The starting design was a 65-residue helical minibinder that lay with its first two helices against a TOBE domain protein from Mycobacterium.

Target: MAGFIGSPAMNLFTLPLVDSAVSLGDWPVAVPREIAGAAGEVVVGVRPEHFEVGGLGVEMEVDVVEELGADAYLYGRITGSGKVIDAPIVARADGRNPPARGSRVRLHPEPGHVHFFGVDGRRLC

Starting design: SNNEARFKKELKKAEKWVLKKKKEEPAKAARVYDKVAEFRKALEKGASDKELERILKEILKIINQ

From helix 1, Glu15 and Leu19 touched target Leu56, while Val18 and Lys22 lay against target Trp27. Helix 2 ran from the target's Ser20 and Ala21, across its Pro28–Ala30 strand, to its His108 and Glu52. All structures here were predicted, and each outcome came from comparing computed interfaces, with nothing measured. Residues belong to the binder unless marked as the target's.

## Positions 34, 40 and 41

The first variant, with isoleucine in place of Asp34, histidine in place of Arg40 and glutamate in place of Lys41, was a far poorer predicted binder. It had no reliable pose. Asp34 had hydrogen-bonded to target His108, which isoleucine cannot do, and Arg40 had only grazed the surface. Lys41 had formed a salt bridge with target Glu52, so reversing its charge plausibly introduced repulsion.

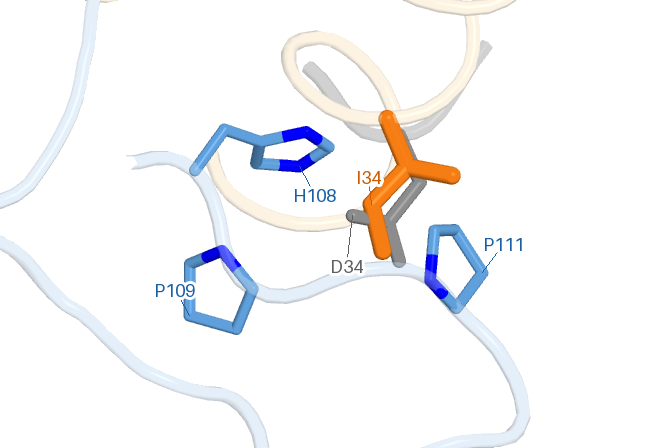
Isoleucine in place of Asp34, overlaid on the earlier pose near target His108 and Pro111, with the old side chain gray, the new one orange and target residues blue. Throughout, dashed lines are the polar contacts of just the one model drawn; the description keeps to bonds found in a majority of the models.

## Positions 19, 22, 33 and 40

With valine in place of Leu19, glutamine in place of Lys22, phenylalanine in place of Tyr33 and alanine in place of Arg40, computed binding went down sharply. No convincing pose emerged. Lys22 and Tyr33 had hydrogen-bonded to the target backbone at Asp26 and Leu56, respectively. Phenylalanine kept the bulk without the hydroxyl, and valine offered less reach toward target Leu56, but the effects could not be separated.

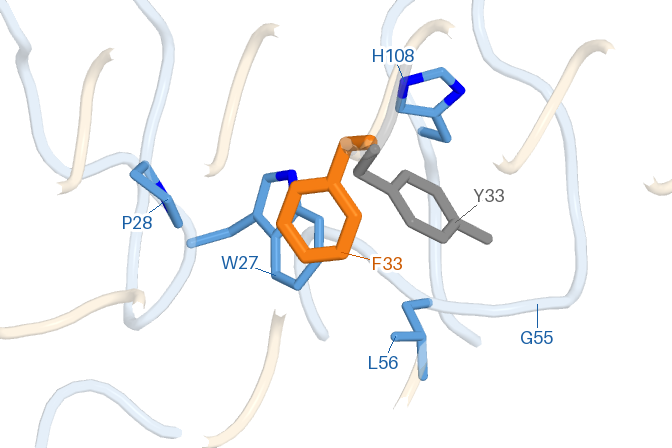
Phenylalanine in place of Tyr33, overlaid on the earlier pose near target Trp27, Leu56 and His108.

## Positions 6, 22 and 50

Tyrosine in place of Arg6, methionine in place of Lys22 and alanine in place of Lys50 were strongly disfavored by the calculation. The binder's placement became uncertain. Only Lys22 had made steady target contact, making it the likeliest cause: methionine resembles its greasy stem but lacks its charged tip.

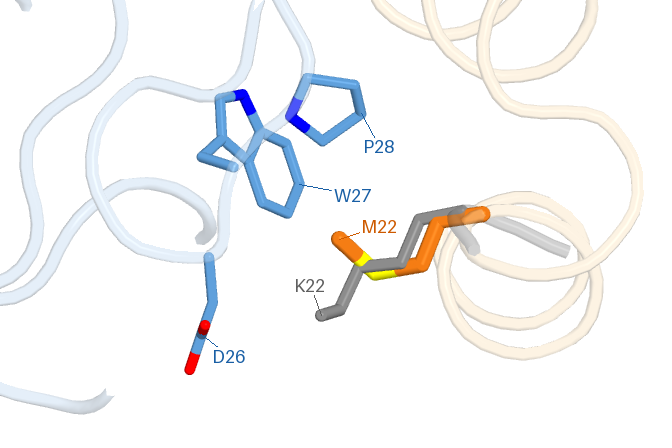
Methionine in place of Lys22, beside target Asp26, Trp27 and Pro28.

## Positions 15, 30, 37 and 41

Predicted affinity fell steeply with proline in place of Glu15, glycine in place of Ala30, serine in place of Ala37 and alanine in place of Lys41. The model found no dependable pose. Proline and glycine both tend to destabilize helices. The variant also gave up the Ala30 methyl that had rested on the target's Pro28–Ala30 strand, and the salt bridge from Lys41.

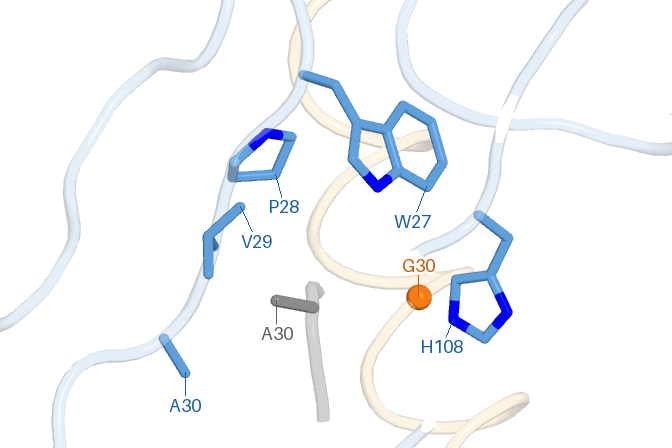
Glycine in place of Ala30, overlaid on the earlier pose near target Pro28, Val29 and Ala30.

## Positions 30, 31 and 33

Phenylalanine in place of Ala30, lysine in place of Arg31 and phenylalanine in place of Tyr33 made predicted binding much weaker. Arg31 had scarcely reached the target, but Ala30 had sat directly on its strand, where a ring probably had no room. Without a trustworthy pose, that remained an inference.

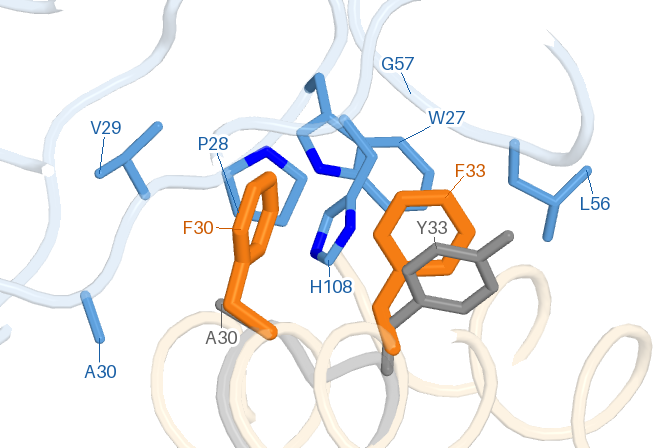
Phenylalanines in place of Tyr33 and Ala30, overlaid on the earlier pose near target Trp27, Pro28 and Leu56.

## Positions 6, 33, 37 and 40

A variant with lysine in place of Arg6, glycine in place of Tyr33, phenylalanine in place of Ala37 and methionine in place of Arg40 was a better predicted binder. It became the working design, carrying all four substitutions forward.

Tyr33 had packed against target Trp27, Leu56 and His108, which Gly33 only brushed. But where Ala37 had hardly touched anything, Phe37 lay against target Glu52, Leu56, His108 and Pro111. In effect, the aromatic ring had moved one turn along the helix. Met40 added a nonpolar contact with target Leu56, while position 6 stayed out of the interface.

Helix 1 also adjusted: Glu15 and Leu19 gained target Trp27, Val18 gained target Pro28, Leu19 left target Leu56, and Lys22 lost its backbone hydrogen bond and its contact with target Trp27. The new packing apparently outweighed the lost hydrogen bonds, though no substitution could be credited alone.

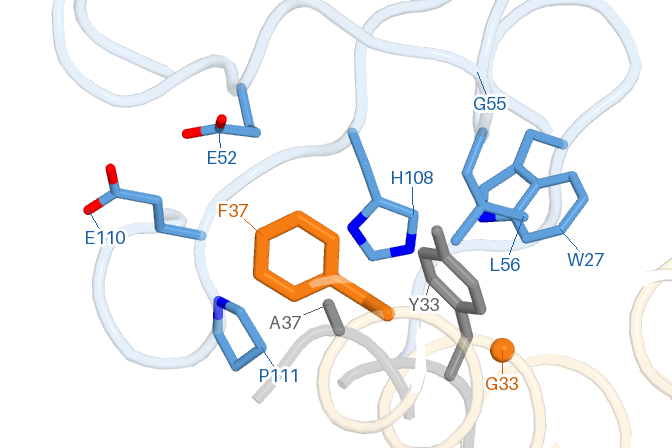
Phenylalanine in place of Ala37 and glycine in place of Tyr33, near target Trp27, Glu52, Leu56, His108 and Pro111.

## Positions 26, 37 and 40

Serine in place of Pro26, leucine in place of Phe37 and arginine in place of Met40 sent computed binding far below the working design's. The pose was no longer secure. Pro26 had rested on target Val18 and Asp19. Leucine lacks the broad face of Phe37, and arginine returned a charge to the neighborhood of target Leu56, so poorer nonpolar packing was a reasonable explanation.

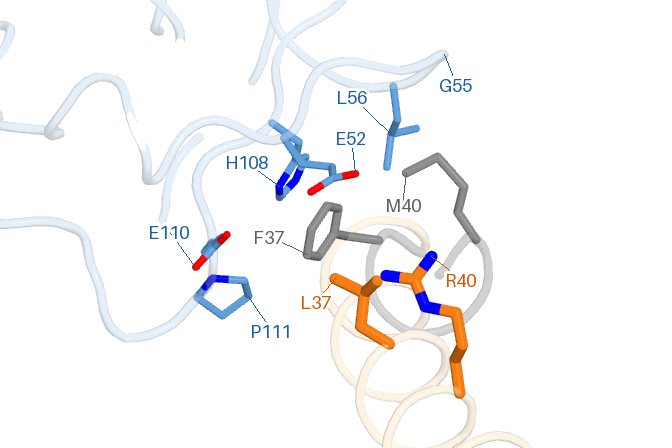
Leucine in place of Phe37 and arginine in place of Met40, overlaid on the earlier pose near target Glu52, Leu56 and His108.

## Positions 15, 30 and 36

The calculation heavily disfavored arginine in place of Glu15, leucine in place of Ala30 and asparagine in place of Val36. It left the docking unresolved. Glu15 and Val36 had both touched target Leu56, a poor partner for asparagine's amide, and leucine may have been too large against the target's Pro28–Ala30 strand.

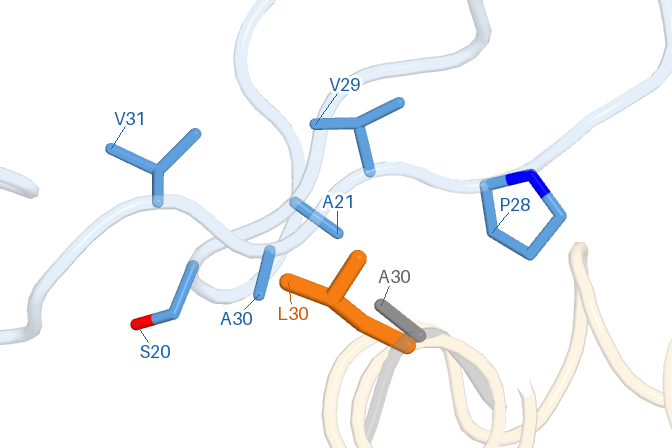
Leucine in place of Ala30, overlaid on the earlier pose near target Pro28, Val29 and Ala30.

## Positions 22, 29, 37 and 40

Tyrosine in place of Lys22, leucine in place of Ala29, methionine in place of Phe37 and phenylalanine in place of Met40 gave a much poorer predicted binder. No clear pose remained. Swapping the residues at 37 and 40 preserved their combined hydrophobicity, hinting that the ring's location mattered. However, added bulk at 22 and 29, both near target Pro28, could equally have interfered.

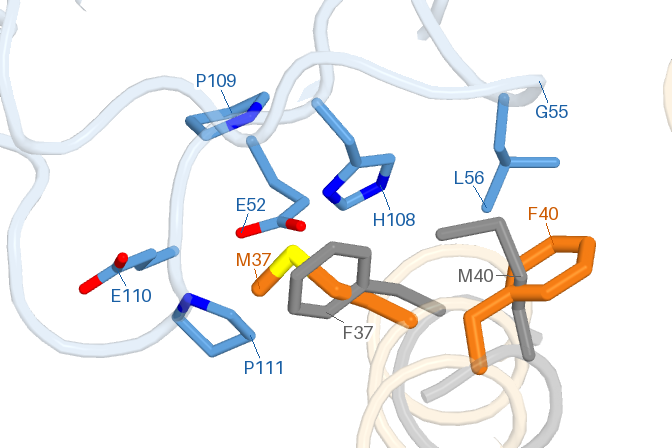
Methionine in place of Phe37 and phenylalanine in place of Met40, overlaid on the earlier pose near target Leu56 and His108.

## Positions 18, 22, 34 and 37

Predicted binding was far weaker with glutamate in place of Val18, glutamine in place of Lys22, glutamine in place of Asp34 and lysine in place of Phe37. The binder could not be placed reliably. Val18 had covered target Trp27 and Pro28, and Phe37 the patch around target Leu56 and Pro111. Burying charges at both sites would presumably have been costly.

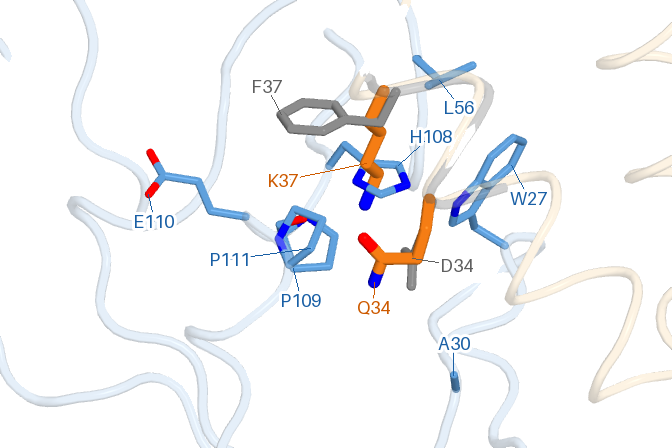
Lysine in place of Phe37 and glutamine in place of Asp34, overlaid on the earlier pose near target His108 and Pro111.

## Positions 29, 37 and 41

With valine in place of Ala29, isoleucine in place of Phe37 and tyrosine in place of Lys41, predicted affinity fell a long way. The pose was doubtful. Isoleucine, though hydrophobic, probably could not span the surface Phe37 had covered, and tyrosine offered no positive charge to the nearby target glutamates.

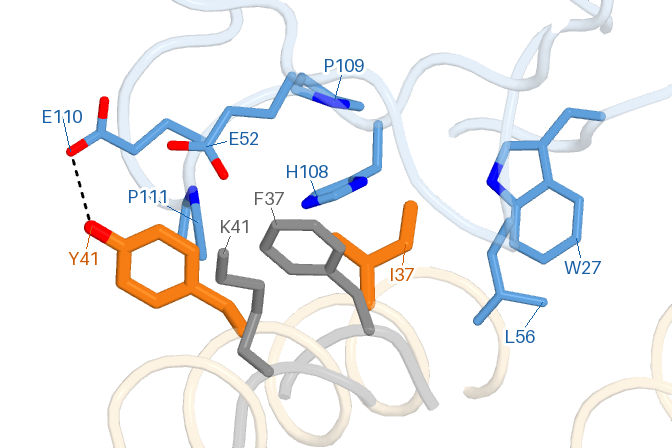
Isoleucine in place of Phe37 and tyrosine in place of Lys41, near target Glu52, His108 and Glu110.

## Positions 15, 30, 37 and 40

Computed binding dropped greatly for serine in place of Glu15, lysine in place of Ala30, lysine in place of Phe37 and glycine in place of Met40. No credible pose was found. Glu15, Phe37 and Met40 had all packed around target Leu56, so the variant probably exposed that leucine while crowding the target strand at position 30.

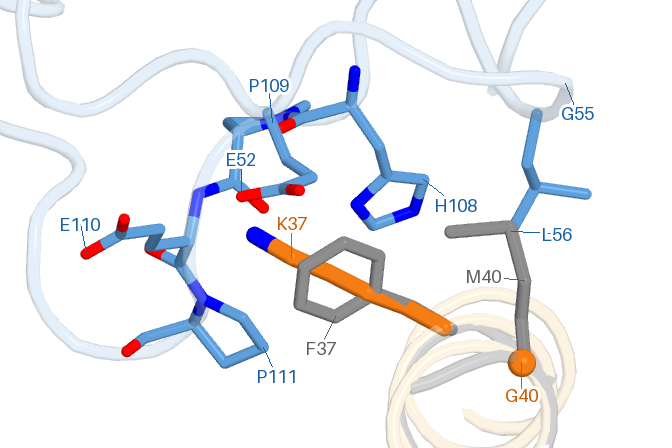
Lysine in place of Phe37 and glycine in place of Met40, overlaid on the earlier pose near target Glu52, Leu56 and His108.

## Positions 18, 19 and 30

Isoleucine in place of Val18, methionine in place of Leu19 and valine in place of Ala30 were disfavored by a wide margin. The binder still docked, with altered contacts. Val30 touched only target Pro28, losing target Val29 and Ala30. Ile18 traded target Pro28 for Leu56, and Met19 left target Trp27 for Leu56 and Arg106. Lys22 gained a salt bridge with target Asp26, but Pro26 came off target Val18 and Asp19. Even modest extra bulk seemed to have shifted the helices.

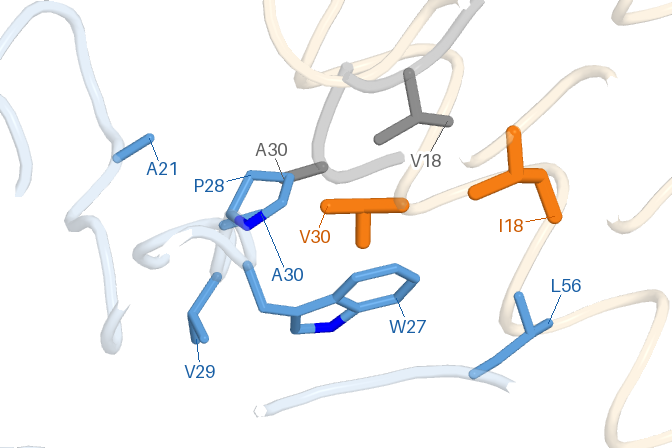
Valine in place of Ala30 and isoleucine in place of Val18, near target Trp27, Pro28, Val29 and Leu56.

## Positions 18, 36 and 40

Threonine in place of Val18, isoleucine in place of Val36 and glutamate in place of Met40 weakened predicted binding. Ile36 kept the contact with target Leu56, but Glu40 made no steady contact. Thr18 reached target Trp27 and Leu56 but lost Pro28, while Glu15 and Leu19 slipped off target Trp27. A new salt bridge from Lys22 to target Asp26 apparently did not repay the lost packing.

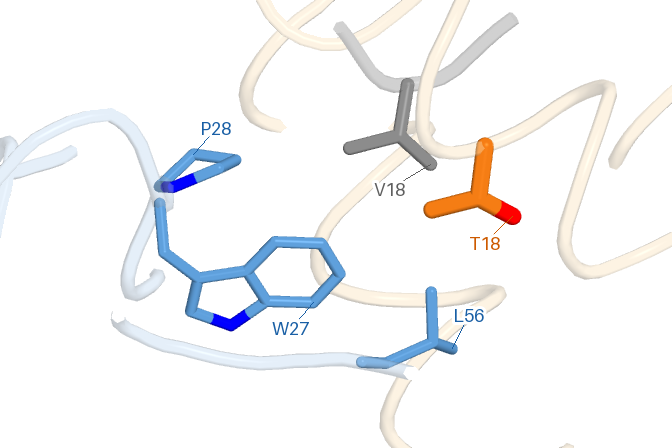
Threonine in place of Val18, near target Trp27, Pro28 and Leu56.

## Positions 44, 45 and 50

Predicted affinity rose with aspartate in place of Glu44, arginine in place of Lys45 and alanine in place of Lys50. All three were kept in the new working design, although none steadily touched the target. Glu44 had lain close to target Glu52, so the shorter aspartate may have eased repulsion between like charges. Lys41 also gained a salt bridge with target Glu110. The contacts suggested no role for the other two substitutions.

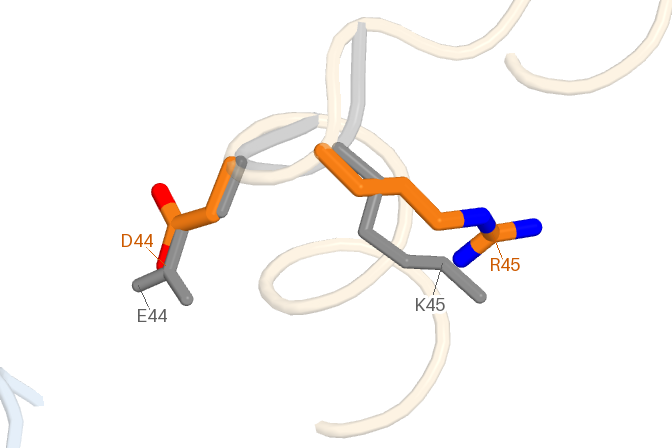
Aspartate in place of Glu44 and arginine in place of Lys45, with no target residue close enough to be drawn.

## Positions 22, 30 and 37

Asparagine in place of Lys22, lysine in place of Ala30 and glutamate in place of Phe37 produced a far poorer predicted binder than the new working design. Its pose was undetermined. Phe37 had by now also been packing on target Glu110, so glutamate there would have faced target Glu52 and Glu110 alike. Lysine was probably too long for position 30.

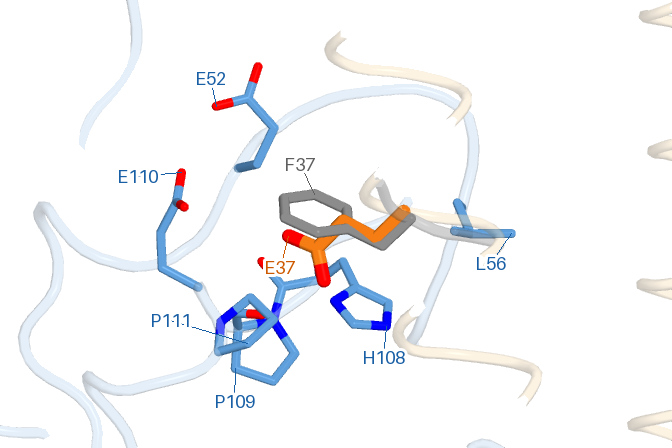
Glutamate in place of Phe37, overlaid on the earlier pose near target Glu52, His108 and Glu110.

## Positions 15, 19, 26 and 37

Lysine in place of Glu15, tyrosine in place of Leu19, isoleucine in place of Pro26 and methionine in place of Phe37 lowered computed binding severely. The model settled on no firm pose. Both residues changed in helix 1 had packed on target Trp27, and flexible methionine again replaced the flat ring at 37, so either region could have been responsible.

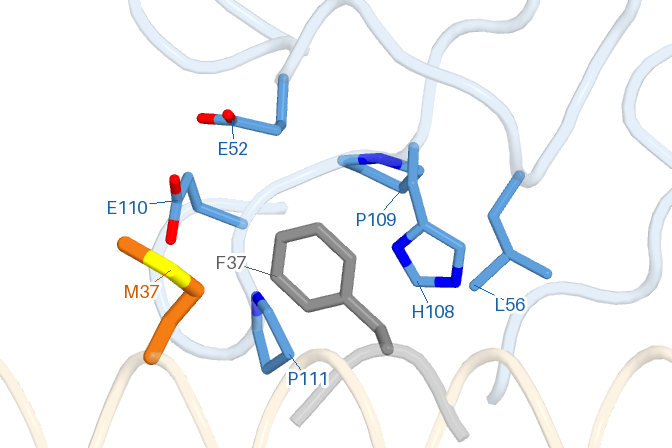
Methionine in place of Phe37, overlaid on the earlier pose near target Leu56, His108 and Pro111.

## Positions 19, 26, 29 and 33

Predicted binding became much weaker with isoleucine in place of Leu19, glutamate in place of Pro26, tryptophan in place of Ala29 and tryptophan in place of Gly33. No well-defined pose survived. Ala29 and Gly33 had only skimmed the target, but with Phe37 present there may have been little room for more rings. Glu26 would also have approached the like charge of target Asp19.

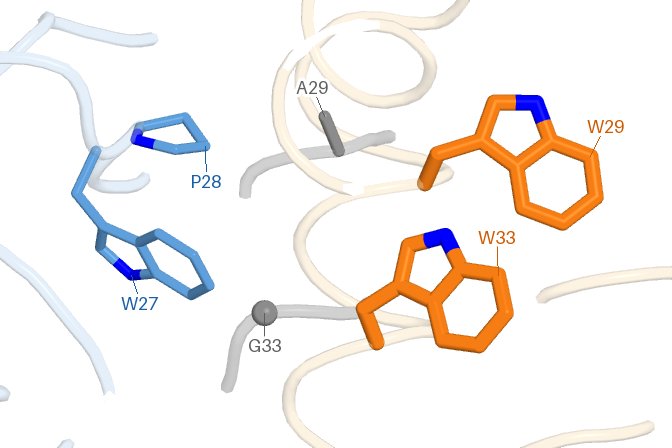
Tryptophans in place of Gly33 and Ala29, overlaid on the earlier pose near target Trp27 and Pro28.

## Positions 18, 22 and 34

Asparagine in place of Val18, serine in place of Lys22 and glutamate in place of Asp34 brought a large fall in predicted affinity. A pose persisted, but Asn18 merely grazed target Trp27 and Pro28, Ser22 kept target Pro28 without Asp26, and Glu34 left target Pro111. Lys41 lost its salt bridge with target Glu110. New contacts from Leu19 and Ala29 seemingly could not compensate.

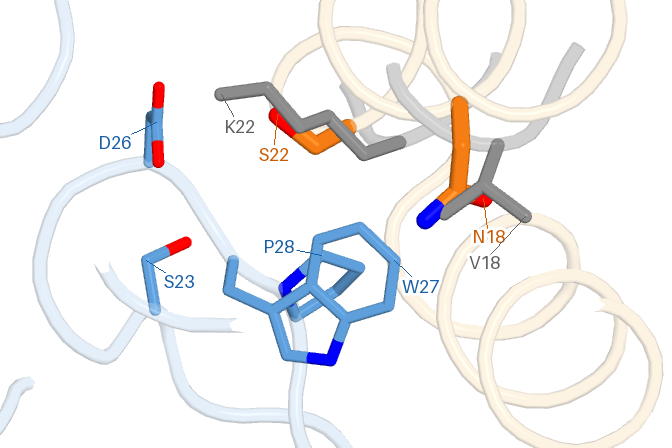
Serine in place of Lys22 and asparagine in place of Val18, near target Asp26, Trp27 and Pro28.

## What the predictions favored

The best design carried Lys6, Gly33, Phe37, Met40, Asp44, Arg45 and Ala50. It was a far better predicted binder than the start, with a confidently modelled interface.

Final design: SNNEAKFKKELKKAEKWVLKKKKEEPAKAARVGDKVFEFMKALDRGASDAELERILKEILKIINQ

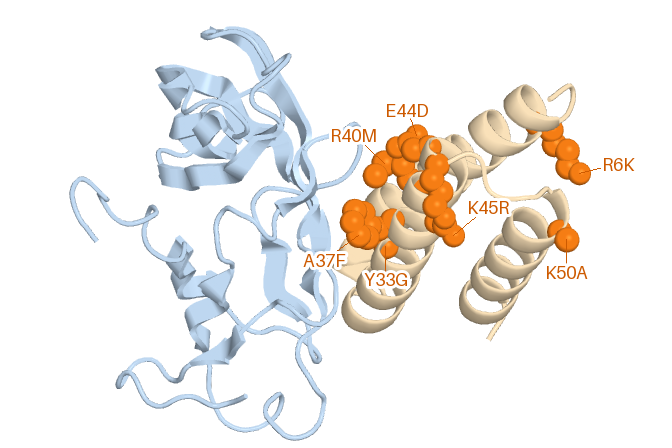
The final complex, with the target pale blue, the binder pale orange and side chains that differ from the start as orange spheres.

Because substitutions always came in groups, the preferences at individual positions remained inferences. The predictions favored an aromatic ring at 37, with glycine at 33, against target Leu56, His108 and Pro111, and nonpolar Val36 and Met40 alongside that leucine. Target Trp27 and Pro28 were best covered by compact, hydrophobic Val18, supported by Leu19 and the long side chains of Glu15 and Lys22. Alanine suited position 30, with Pro26 resting on the target's Val18–Asp19 loop and Asp34 on its Pro111. Near target Glu52 and Glu110, the calculation favored a positive charge at 41 and a shorter side chain than glutamate at 44.

The changes to avoid, by these predictions, were adding bulk at 29 or 30, putting a polar residue at 18, exchanging the ring at 37 for an aliphatic or charged side chain, and pointing acids toward the target's glutamates.